The surface this binder covers is a broad sheet of strands on a DUF2490 domain-containing protein from Chitinophagaceae, with aromatic and aliphatic patches beside a cluster of arginines. The starting miniprotein, 63 residues long, lays a helix across that sheet and pairs its own strands with the sheet's two edges.

Target sequence: MFPGINYKPDAKTAYWAQYGVSPPLHLQALYLQAYIKTGKHVILNPAYLYLNNKPPGQPRLQEHTLMNAVIVYFPVHRLVVDDRNMIWNRFRRYGKDLHFYRNRLRVSWPIPNRAVQLKPYLFDELTFSFTEGSFTRNRVAAGLVIKPARWFQLEVTWLREYNRYYNNVNLLFVMTTIELGENRHL

Starting binder: MEELIDYLLDAAELAAENQAKDSSSSSFKLQLLPIEVEREDDDGSSREFEFYFVYFVVVKFRS

This is the structural model for those sequences.
């Protein structure tokens, strides 16, 4: 049971607190973030992640991560284009600190359908390492958000990663979100 | 192992970002994030598959 913290800034701000677990990986995560709308086309997105993972036969892995971003977005006809600029700072218990810049350009199409909300999208992301002084990673993705009800959302994302140091990787994310409770306006 | 952290961040970022545009004032949510990883080898004929599953309990506040 997570008690809700009712924090009411102005109407341009949302806060998230996420606790994640993966028992097969002996993993816990705490992910805190804010979305702060400033002006018509800019969102400030500061974020923090704590991650703890104990693989069998290995020492405990711990990471504290900052993911501080500025998102610029526009409607372009029937599409929404957004460009996320992130400073990504990783502080790991074992290993050197890592610092990156990530840029993601995304085009989304919120299809007008009153029965089921559908939003396909494509994005490209480049990652620059300040530690190495070079670009180290590129990702291209195609995804689809499906929201058939207010309490249920499915998002499927296929992502292909080109990495400077390793063979290419394909990722498939299947993200199901279930609303368990919602506050009503009074 | 370090790659897993990146994949978890990617999934968590995507899921949260699409819900940040939701107009509801506050919510309590459960997220289920299966992740499939396919690694190519050098000749492209062999592939390694990994499967991960992550649960998130999510609290969102918006006024």
């Amino acid at each position: 049971m997570f008690p809700g913290i009712n924090y009411k800034p102005d109407a341009k701000t949302a806060y998230w607190a996420q606790y994640g677990v993966s028992p097969p990986l002996h993993l816990q995560a705490l992910y805190l973030q804010a979305y702060i709308k400033t002006g018509k086309h800019v969102i400030l997105n500061p974020a923090y992640l704590y991650l703890n993972n104990k693989p069998p036969g290995q020492p405990r892995l711990q990471e504290h991560t900052l993911m501080n971003a500025v998102i610029v977005y526009f409607p372009v006809h029937r599409l929404v284009v957004d460009d996320r600029n992130m400073i990504w700072n990783r502080f790991r218990r074992y290993g050197k600190d890592l610092h990156f810049y990530r840029n993601r350009l995304r085009v989304s199409w919120p299809i007008p359908n009153r029965a089921v909300q559908l939003k396909p999208y494509l994005f490209d992301e480049l990652t620059f390492s300040f530690t190495e002084g070079s670009f180290t990673r590129n990702r291209v993705a195609a995804g689809l958000v499906i929201k058939p009800a207010r309490w249920f959302q499915l998002e499927v994302t296929w992502l292909r990663e080109y990495n400077r140091y390793y063979n290419n990787v394909n990722l498939l994310f299947v993200m199901t979100t279930i609303e368990l409770g919602e506050n009503r306006h009074l | 192992m370090e790659e897993l952290i990146d994949y978890l961040l990617d999934a968590a970022e995507l899921a949260a970002e699409n819900q940040a545009k939701d107009s509801s004032s506050s919510s309590f949510k459960l997220q289920l994030l299966p992740i499939e990883v396919e690694r190519e080898d050098d000749d492209g004929s062999s592939r390694e598959f990994e499967f991960y599953f992550v649960y998130f309990v999510v609290v969102k506040f918006r006024s």

Nothing here is measured in a lab: every structure is computed, and every effect is a prediction. Each variant is compared with the parent, the best design up to that point.

The first variant combines S26→D, in a loop that grazes target E182 and N183, with E36→A, at a strand position whose backbone pairs with target L172. With these edits, the model suggests, the binder may well bind the target more avidly, and both are kept. D26 remains peripheral and A36 keeps the backbone pairing, so the contacts offer no clear explanation.

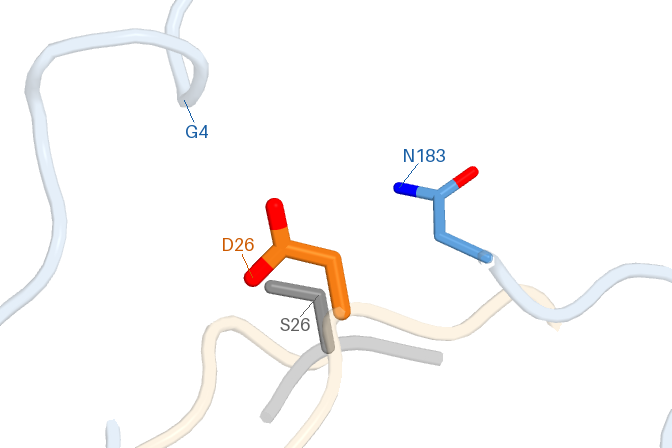
S26→D near target G4 and N183, with the old side chain gray, the new one orange and target residues blue, as in all close-ups. In every panel, a dashed line is a polar contact in that particular model; some don't hold up in repeat predictions, and the text doesn't count them.

A16→F changes a helix residue that only brushes target W16, Q18, Q33 and Y35, and K60→N changes a strand residue resting on target W16. When introduced into this binder, the pair is predicted to impair binding, and the parent stands. F16 packs on target W16 and Q18, and N60 hydrogen-bonds to target N6, but binder A11 and L14 lose target M175. The ring may be nudging the helix out of its seat.

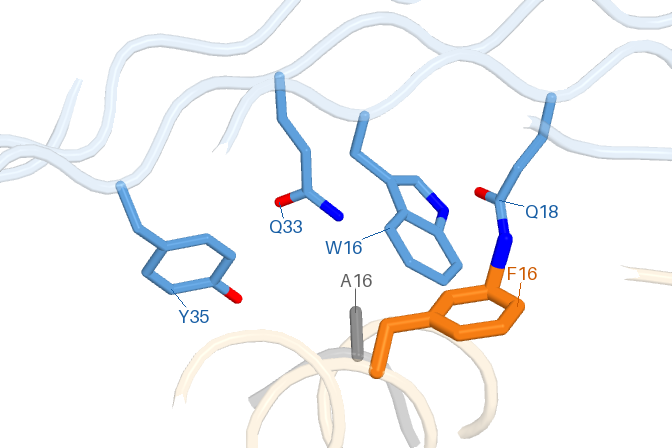
A16→F with target W16, Q18, Q33 and Y35.

Next come A11→K, where alanine sits against target F173 and M175, A16→M at the same lightly engaged helix site, and S23→H, in a loop skimming target E182. Per the model, binding moves downward, so none is kept. K11 forms a salt bridge with target E155, M16 packs on target W16, Q18 and Q33, and H23 finds no stable partner. Binder D10 and L14 both lose target F173, suggesting that longer side chains under the helix cost existing packing.

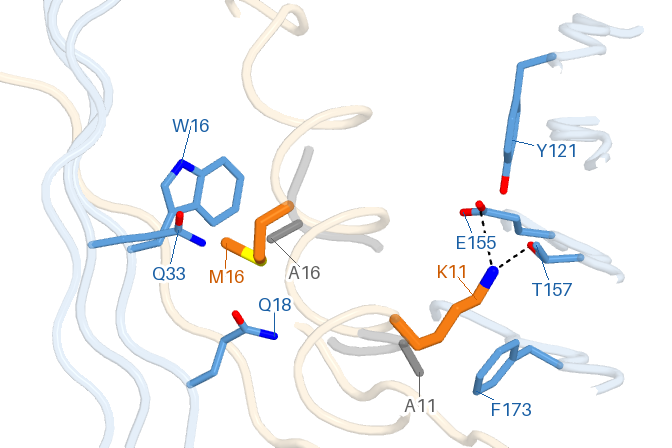
A11→K and A16→M with target W16, Q18, Q33, E155, T157 and F173.

L14→F alters a helix residue lying on target T157, F173 and M175, and I35→M a strand residue also on target F173. With these edits, the binder is expected to bind about as before, and the parent stays. F14 retains target F173 and M175 while trading T157 for E155, and M35 still meets target F173. This patch seems to accept more than one hydrophobic shape.

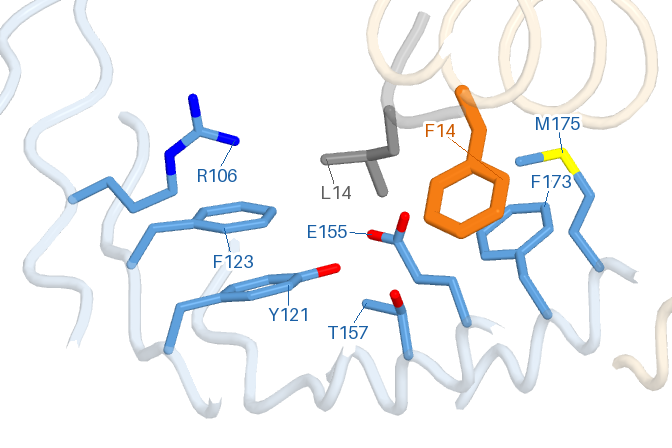
L14→F with target F123, E155, T157, F173 and M175.

E3→W replaces a glutamate against target Y166, L14→D the leucine on the hydrophobic patch, and A16→T the alanine near target W16 and Q18. Together they impair predicted binding and are set aside. W3 stays on target Y166, and T16 hydrogen-bonds to target Q18. D14 pairs with target R104 but gives up the leucine's packing, probably a poor exchange, though no variant isolates it.

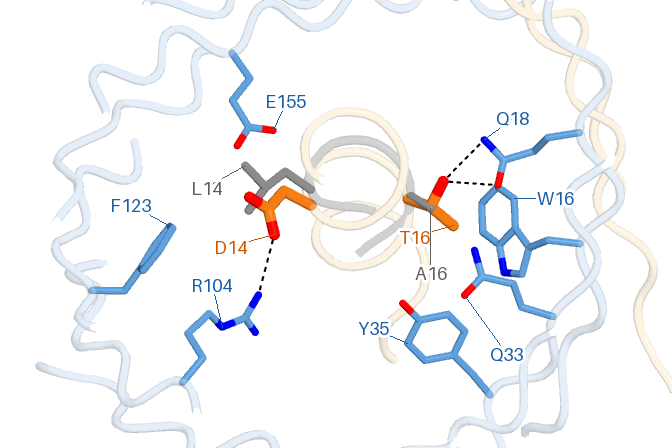
L14→D and A16→T with target W16, Q18, R104, F123 and E155.

E13→A removes a helix glutamate that bridges to target R84 and R102, and A16→D puts an acid at the light contact with target W16 and Q18. Per the model, binding falls steeply, and the parent is retained. No reliable bound arrangement emerges, so there are no new contacts to read. Lost charge pairs or a carboxylate crowded among neutral residues could each be responsible.

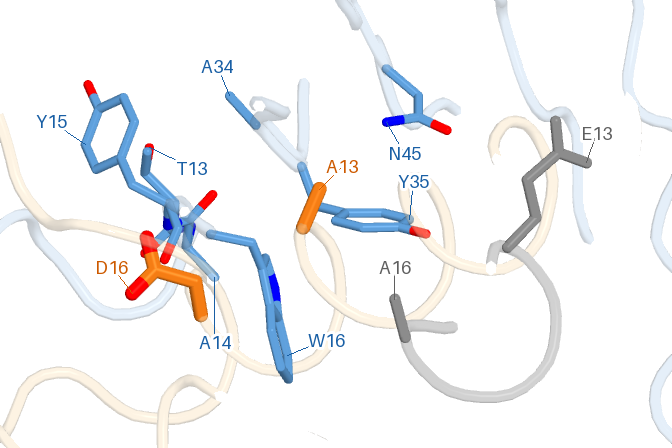
E13→A and A16→D, laid onto the parent's pose, with target Y15, W16, Y35 and N45.

V37→N changes a strand valine on target L171, and Y52→I a tyrosine on target L25 at the opposite edge of the sheet. With both, the modelled binder may well bind far less avidly, and neither is kept. The model cannot place it with confidence. Asparagine is a poor partner for leucine and isoleucine has less reach than tyrosine, so both edges may be loosened at once.

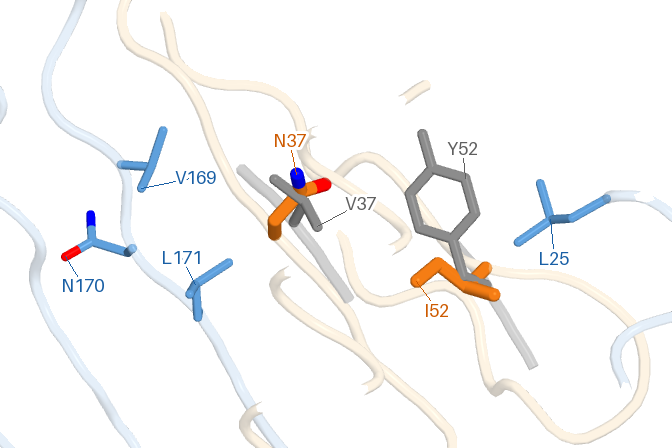
V37→N and Y52→I with target L25, V169, N170 and L171.

E13→N neutralizes the partner of target R84 and R102, while L33→V shortens a strand residue on target M175. Introduced into this binder, they are predicted to impair binding and are dropped. The binder shifts, with N13 hydrogen-bonding to target Y31, Q33 and Y35 and V33 hardly reaching target M175. Neutral hydrogen bonds apparently fail to make up for the lost salt bridges and thinner packing.

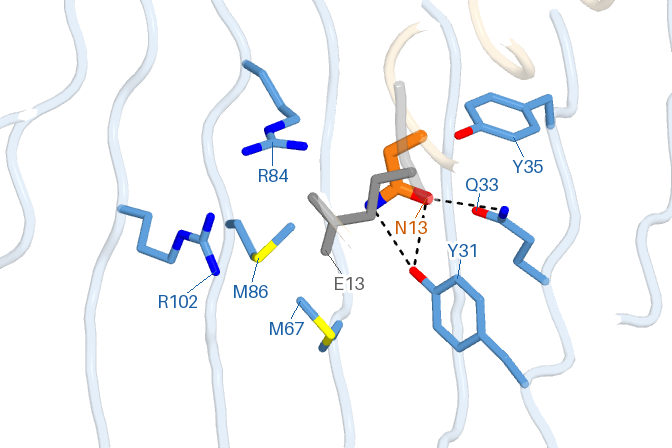
E13→N with target Y31, Q33, Y35, R84 and R102.

Three helix edits follow: E13→D at the same arginine contact, L14→I on the patch around target F173, and E17→Q, where glutamate touches target Y35 and bridges to R104 and R106. Per the model, binding moves neither up nor down appreciably, so the parent remains. D13 pairs with target R84 and R104, I14 packs on target F123 and F173, and Q17 makes only faint contact. D13 taking over that second arginine may cushion the lost charge.

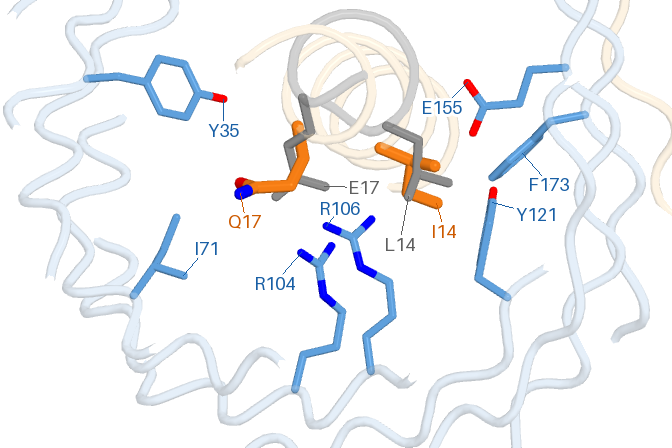
L14→I and E17→Q with target Y35, R104, R106 and F173.

E2→D shortens the partner of target R92, A20→N changes a loop residue on target Y35, and L30→F alters a strand residue that pairs with target I178 and leans on L180. With these, the binder is expected to bind much as before, and they are not adopted. D2 scarcely reaches the arginine, N20 has no lasting contact, and F30 keeps only the backbone pairing. The lost side-chain contacts may individually matter little.

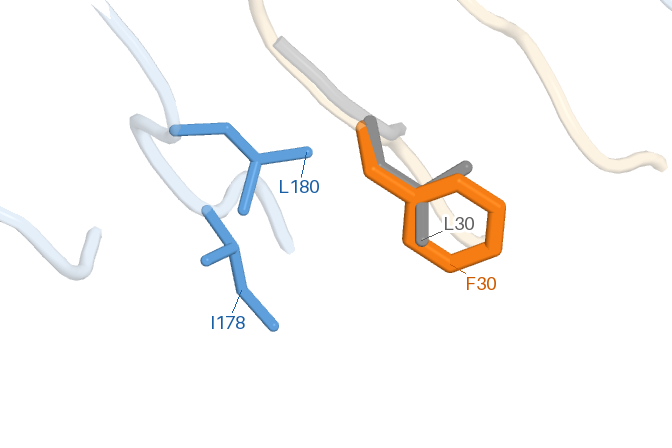
L30→F with target I178 and L180.

S27→F enlarges a residue just grazing target E179 and G181, and I35→L reshapes the one on target F173. When introduced, the two impair computed binding, and the parent stands. F27 finds little to hold, L35 packs on target L171 and F173, and binder F28 loses its backbone bond to target G181. The end of the strand may fray, but these small changes leave the cause uncertain.

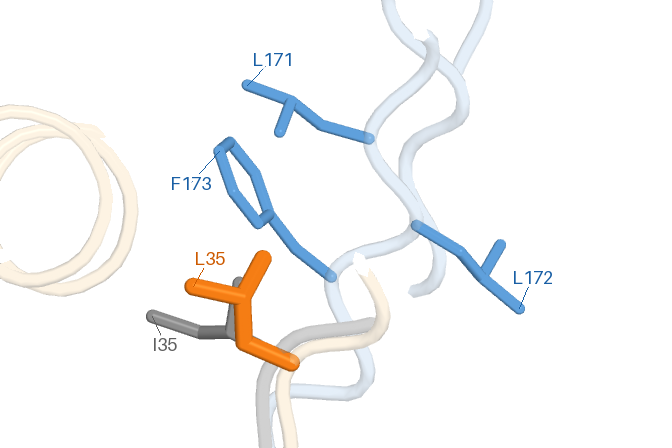
I35→L with target L171, L172 and F173.

N18→E changes a helix residue that hydrogen-bonds to target K119 and E155 and packs on V145 and E155. It comes with F28→I, where phenylalanine pairs with the backbone of target L180 and G181 and rests on L180. Per the model, binding moves upward, and this variant becomes the parent. E18 forms salt bridges with target R106 and K119, while I28 holds only the backbone link to target L180. The new charge pairs plausibly outweigh having target E155 nearby, although the two edits are not separated.

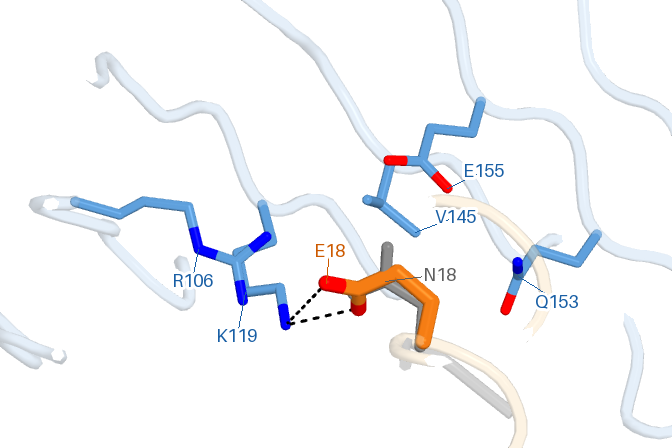
N18→E with target R106, K119, V145 and E155.

E13→D, at the contact with target R84 and R102, and A16→T, beside target W16 and Q18, now return together. They are joined by E40→D, in a loop that bridges to target R160 and bonds through its backbone to N167 and N168. With all three, the binder is predicted to bind more avidly, and they are carried forward. D13 keeps target R84 and hydrogen-bonds to Y31, T16 packs on target W16 and hydrogen-bonds to Q18, and D40 keeps its links while packing on target N168. Short polar side chains may fit snugly here. D13 and T16 each appeared earlier without a gain, so their companions evidently matter.

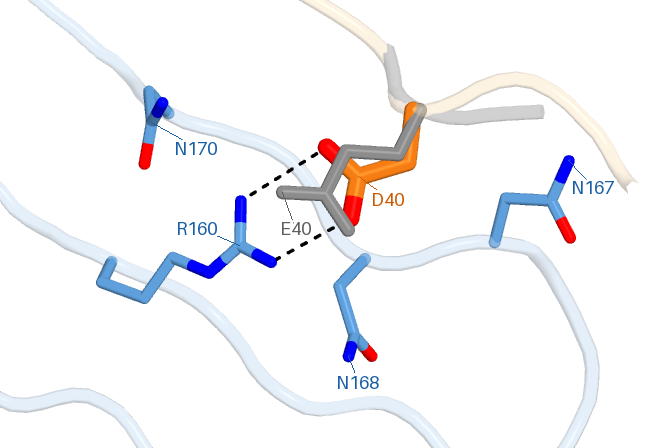
E40→D with target R160, N167, N168 and N170.

K21→F replaces a loop lysine close to the like charge of target K119. V54→M changes a strand residue on target V21 and S22, and R62→L one that hardly meets target T13. Introduced into this binder, the set improves predicted binding and becomes the parent. F21 nestles against target K12, T13, A14, Y35 and K37, M54 extends to target G20 and L27, and L62 packs on target A11 and A14 with a backbone bond to K8. Less repulsion and more buried surface are the likely reasons.

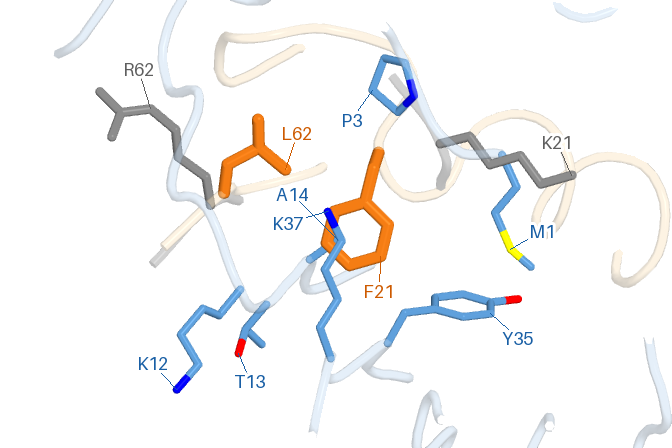
K21→F and R62→L with target K12, T13, A14, Y35 and K37.

Q19→N shortens a helix residue touching target W16, Q153 and T177. Q31→T changes a hydrogen-bond partner of target Q18, and E38→S a residue bonded to target N170 through both backbone and side chain. Per the model, binding stays roughly level, and the parent is unchanged. N19 moves its hydrogen bond from target Q153 to T177, T31 makes little contact, and S38 keeps the backbone pairing. New contacts from binder R39 to target N167 may offset the losses.

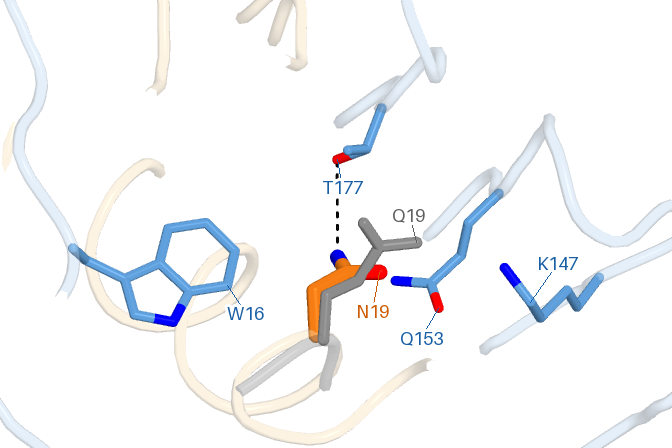
Q19→N with target W16, K147, Q153 and T177.

L30→K charges the strand position beside target I178 and L180, V37→A trims the valine on target L171, and D42→P alters a loop residue skimming target N167. With these edits, the modelled binder may well bind much less avidly, and they are discarded. K30 keeps the leucine's contacts and P42 packs on target N167, but A37 barely reaches target L171. That gap and a charge on a nonpolar edge are plausible costs, though the contact changes look modest for so large a drop.

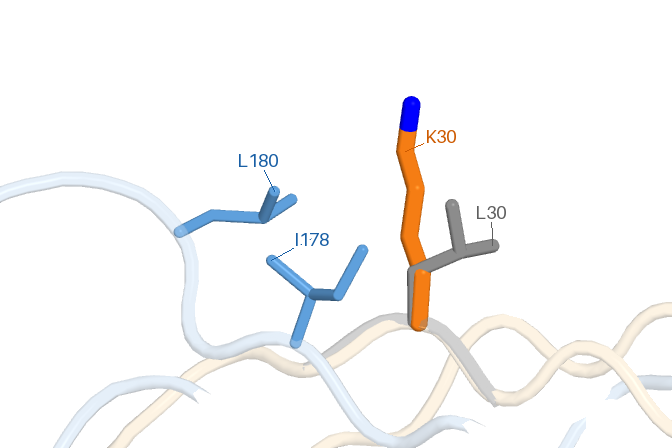
L30→K with target I178 and L180.

D6→E lengthens a helix acid that lies on target W88 and bridges to R90, while Q31→T again replaces the partner of target Q18. When introduced, the pair is predicted to impair binding, and the parent stays. E6 remains on the tryptophan but pairs with target R137 and R139 instead, and T31 hydrogen-bonds to target T177. Since T31 also appears in a neutral variant, suspicion leans toward E6, whose extra reach may not suit this spot.

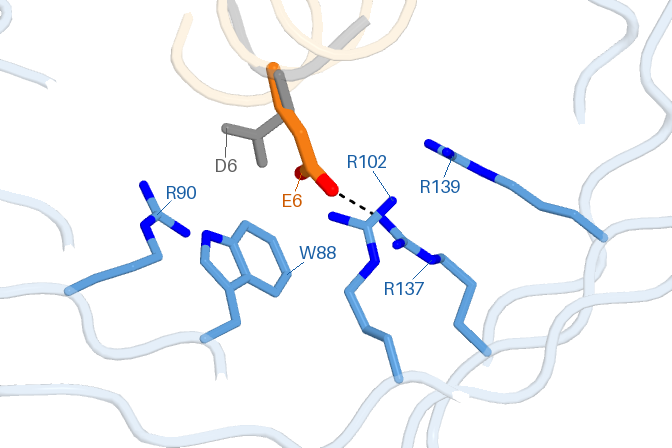
D6→E with target W88, R90, R102, R137 and R139.

E17→W replaces the acid that touches target Y35 and pairs with R104 and R106, near D82. L30→R changes the leucine by target I178 and L180, and L62→E the leucine on target A11 and A14. Per the model, binding drops sharply, and none is kept. No dependable complex is predicted. Glutamine was tolerated at binder position 17, so tryptophan's bulk, or the charges placed on two nonpolar contacts, seems a likelier cause than the lost acid alone.

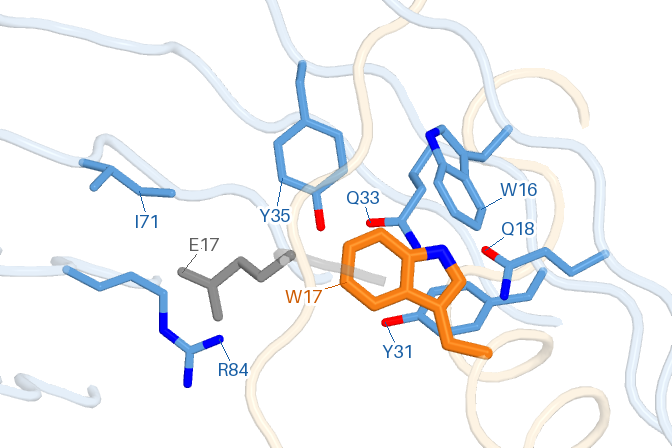
E17→W, laid onto the parent's pose, with target Y31, Q33, Y35, I71 and R84.

The best design overall is the variant that introduced F21, M54 and L62, which also inherits D13, T16, E18, D26, I28, A36 and D40. Its interface is confidently modelled, and its predicted binding is far better than that of the starting design.

Final binder: MEELIDYLLDAADLATEEQAFDSSSDSIKLQLLPIAVERDDDDGSSREFEFYFMYFVVVKFLS

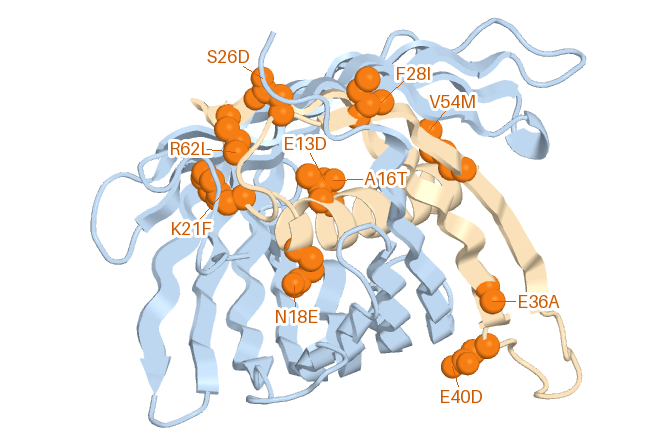
The final complex, with the target pale blue, the binder pale orange and side chains that differ from the start as orange spheres.

The predictions favor a binder that pairs with both edges of the target's sheet, using positions 28 to 40 along target N168 to G181 and positions 53 to 63 along target K12 to S22. Between them, the helix presents acids at 2, 6, 10, 13, 17 and 18 to the target's arginines and K119. Of these, D6, an acid at 13 and E18 are favored, while 2 and 17 look more forgiving. The hydrophobic patch of target L171, F173 and M175 suits a small residue at binder position 11, a sizeable nonpolar one at 14, and L33, I35 and V37 on the strand. Threonine fits binder position 16 in the right company, and hydrophobic side chains at 21, 54 and 62 extend the packing.

The changes to avoid, all inferred from combined edits, are bulk or charge at binder positions 11 and 16, an acid at 14, loss of the acid at 13, a smaller or polar residue at 37, and positive charge at 30. A new salt bridge looks most useful when it leaves the hydrophobic packing beneath the helix intact.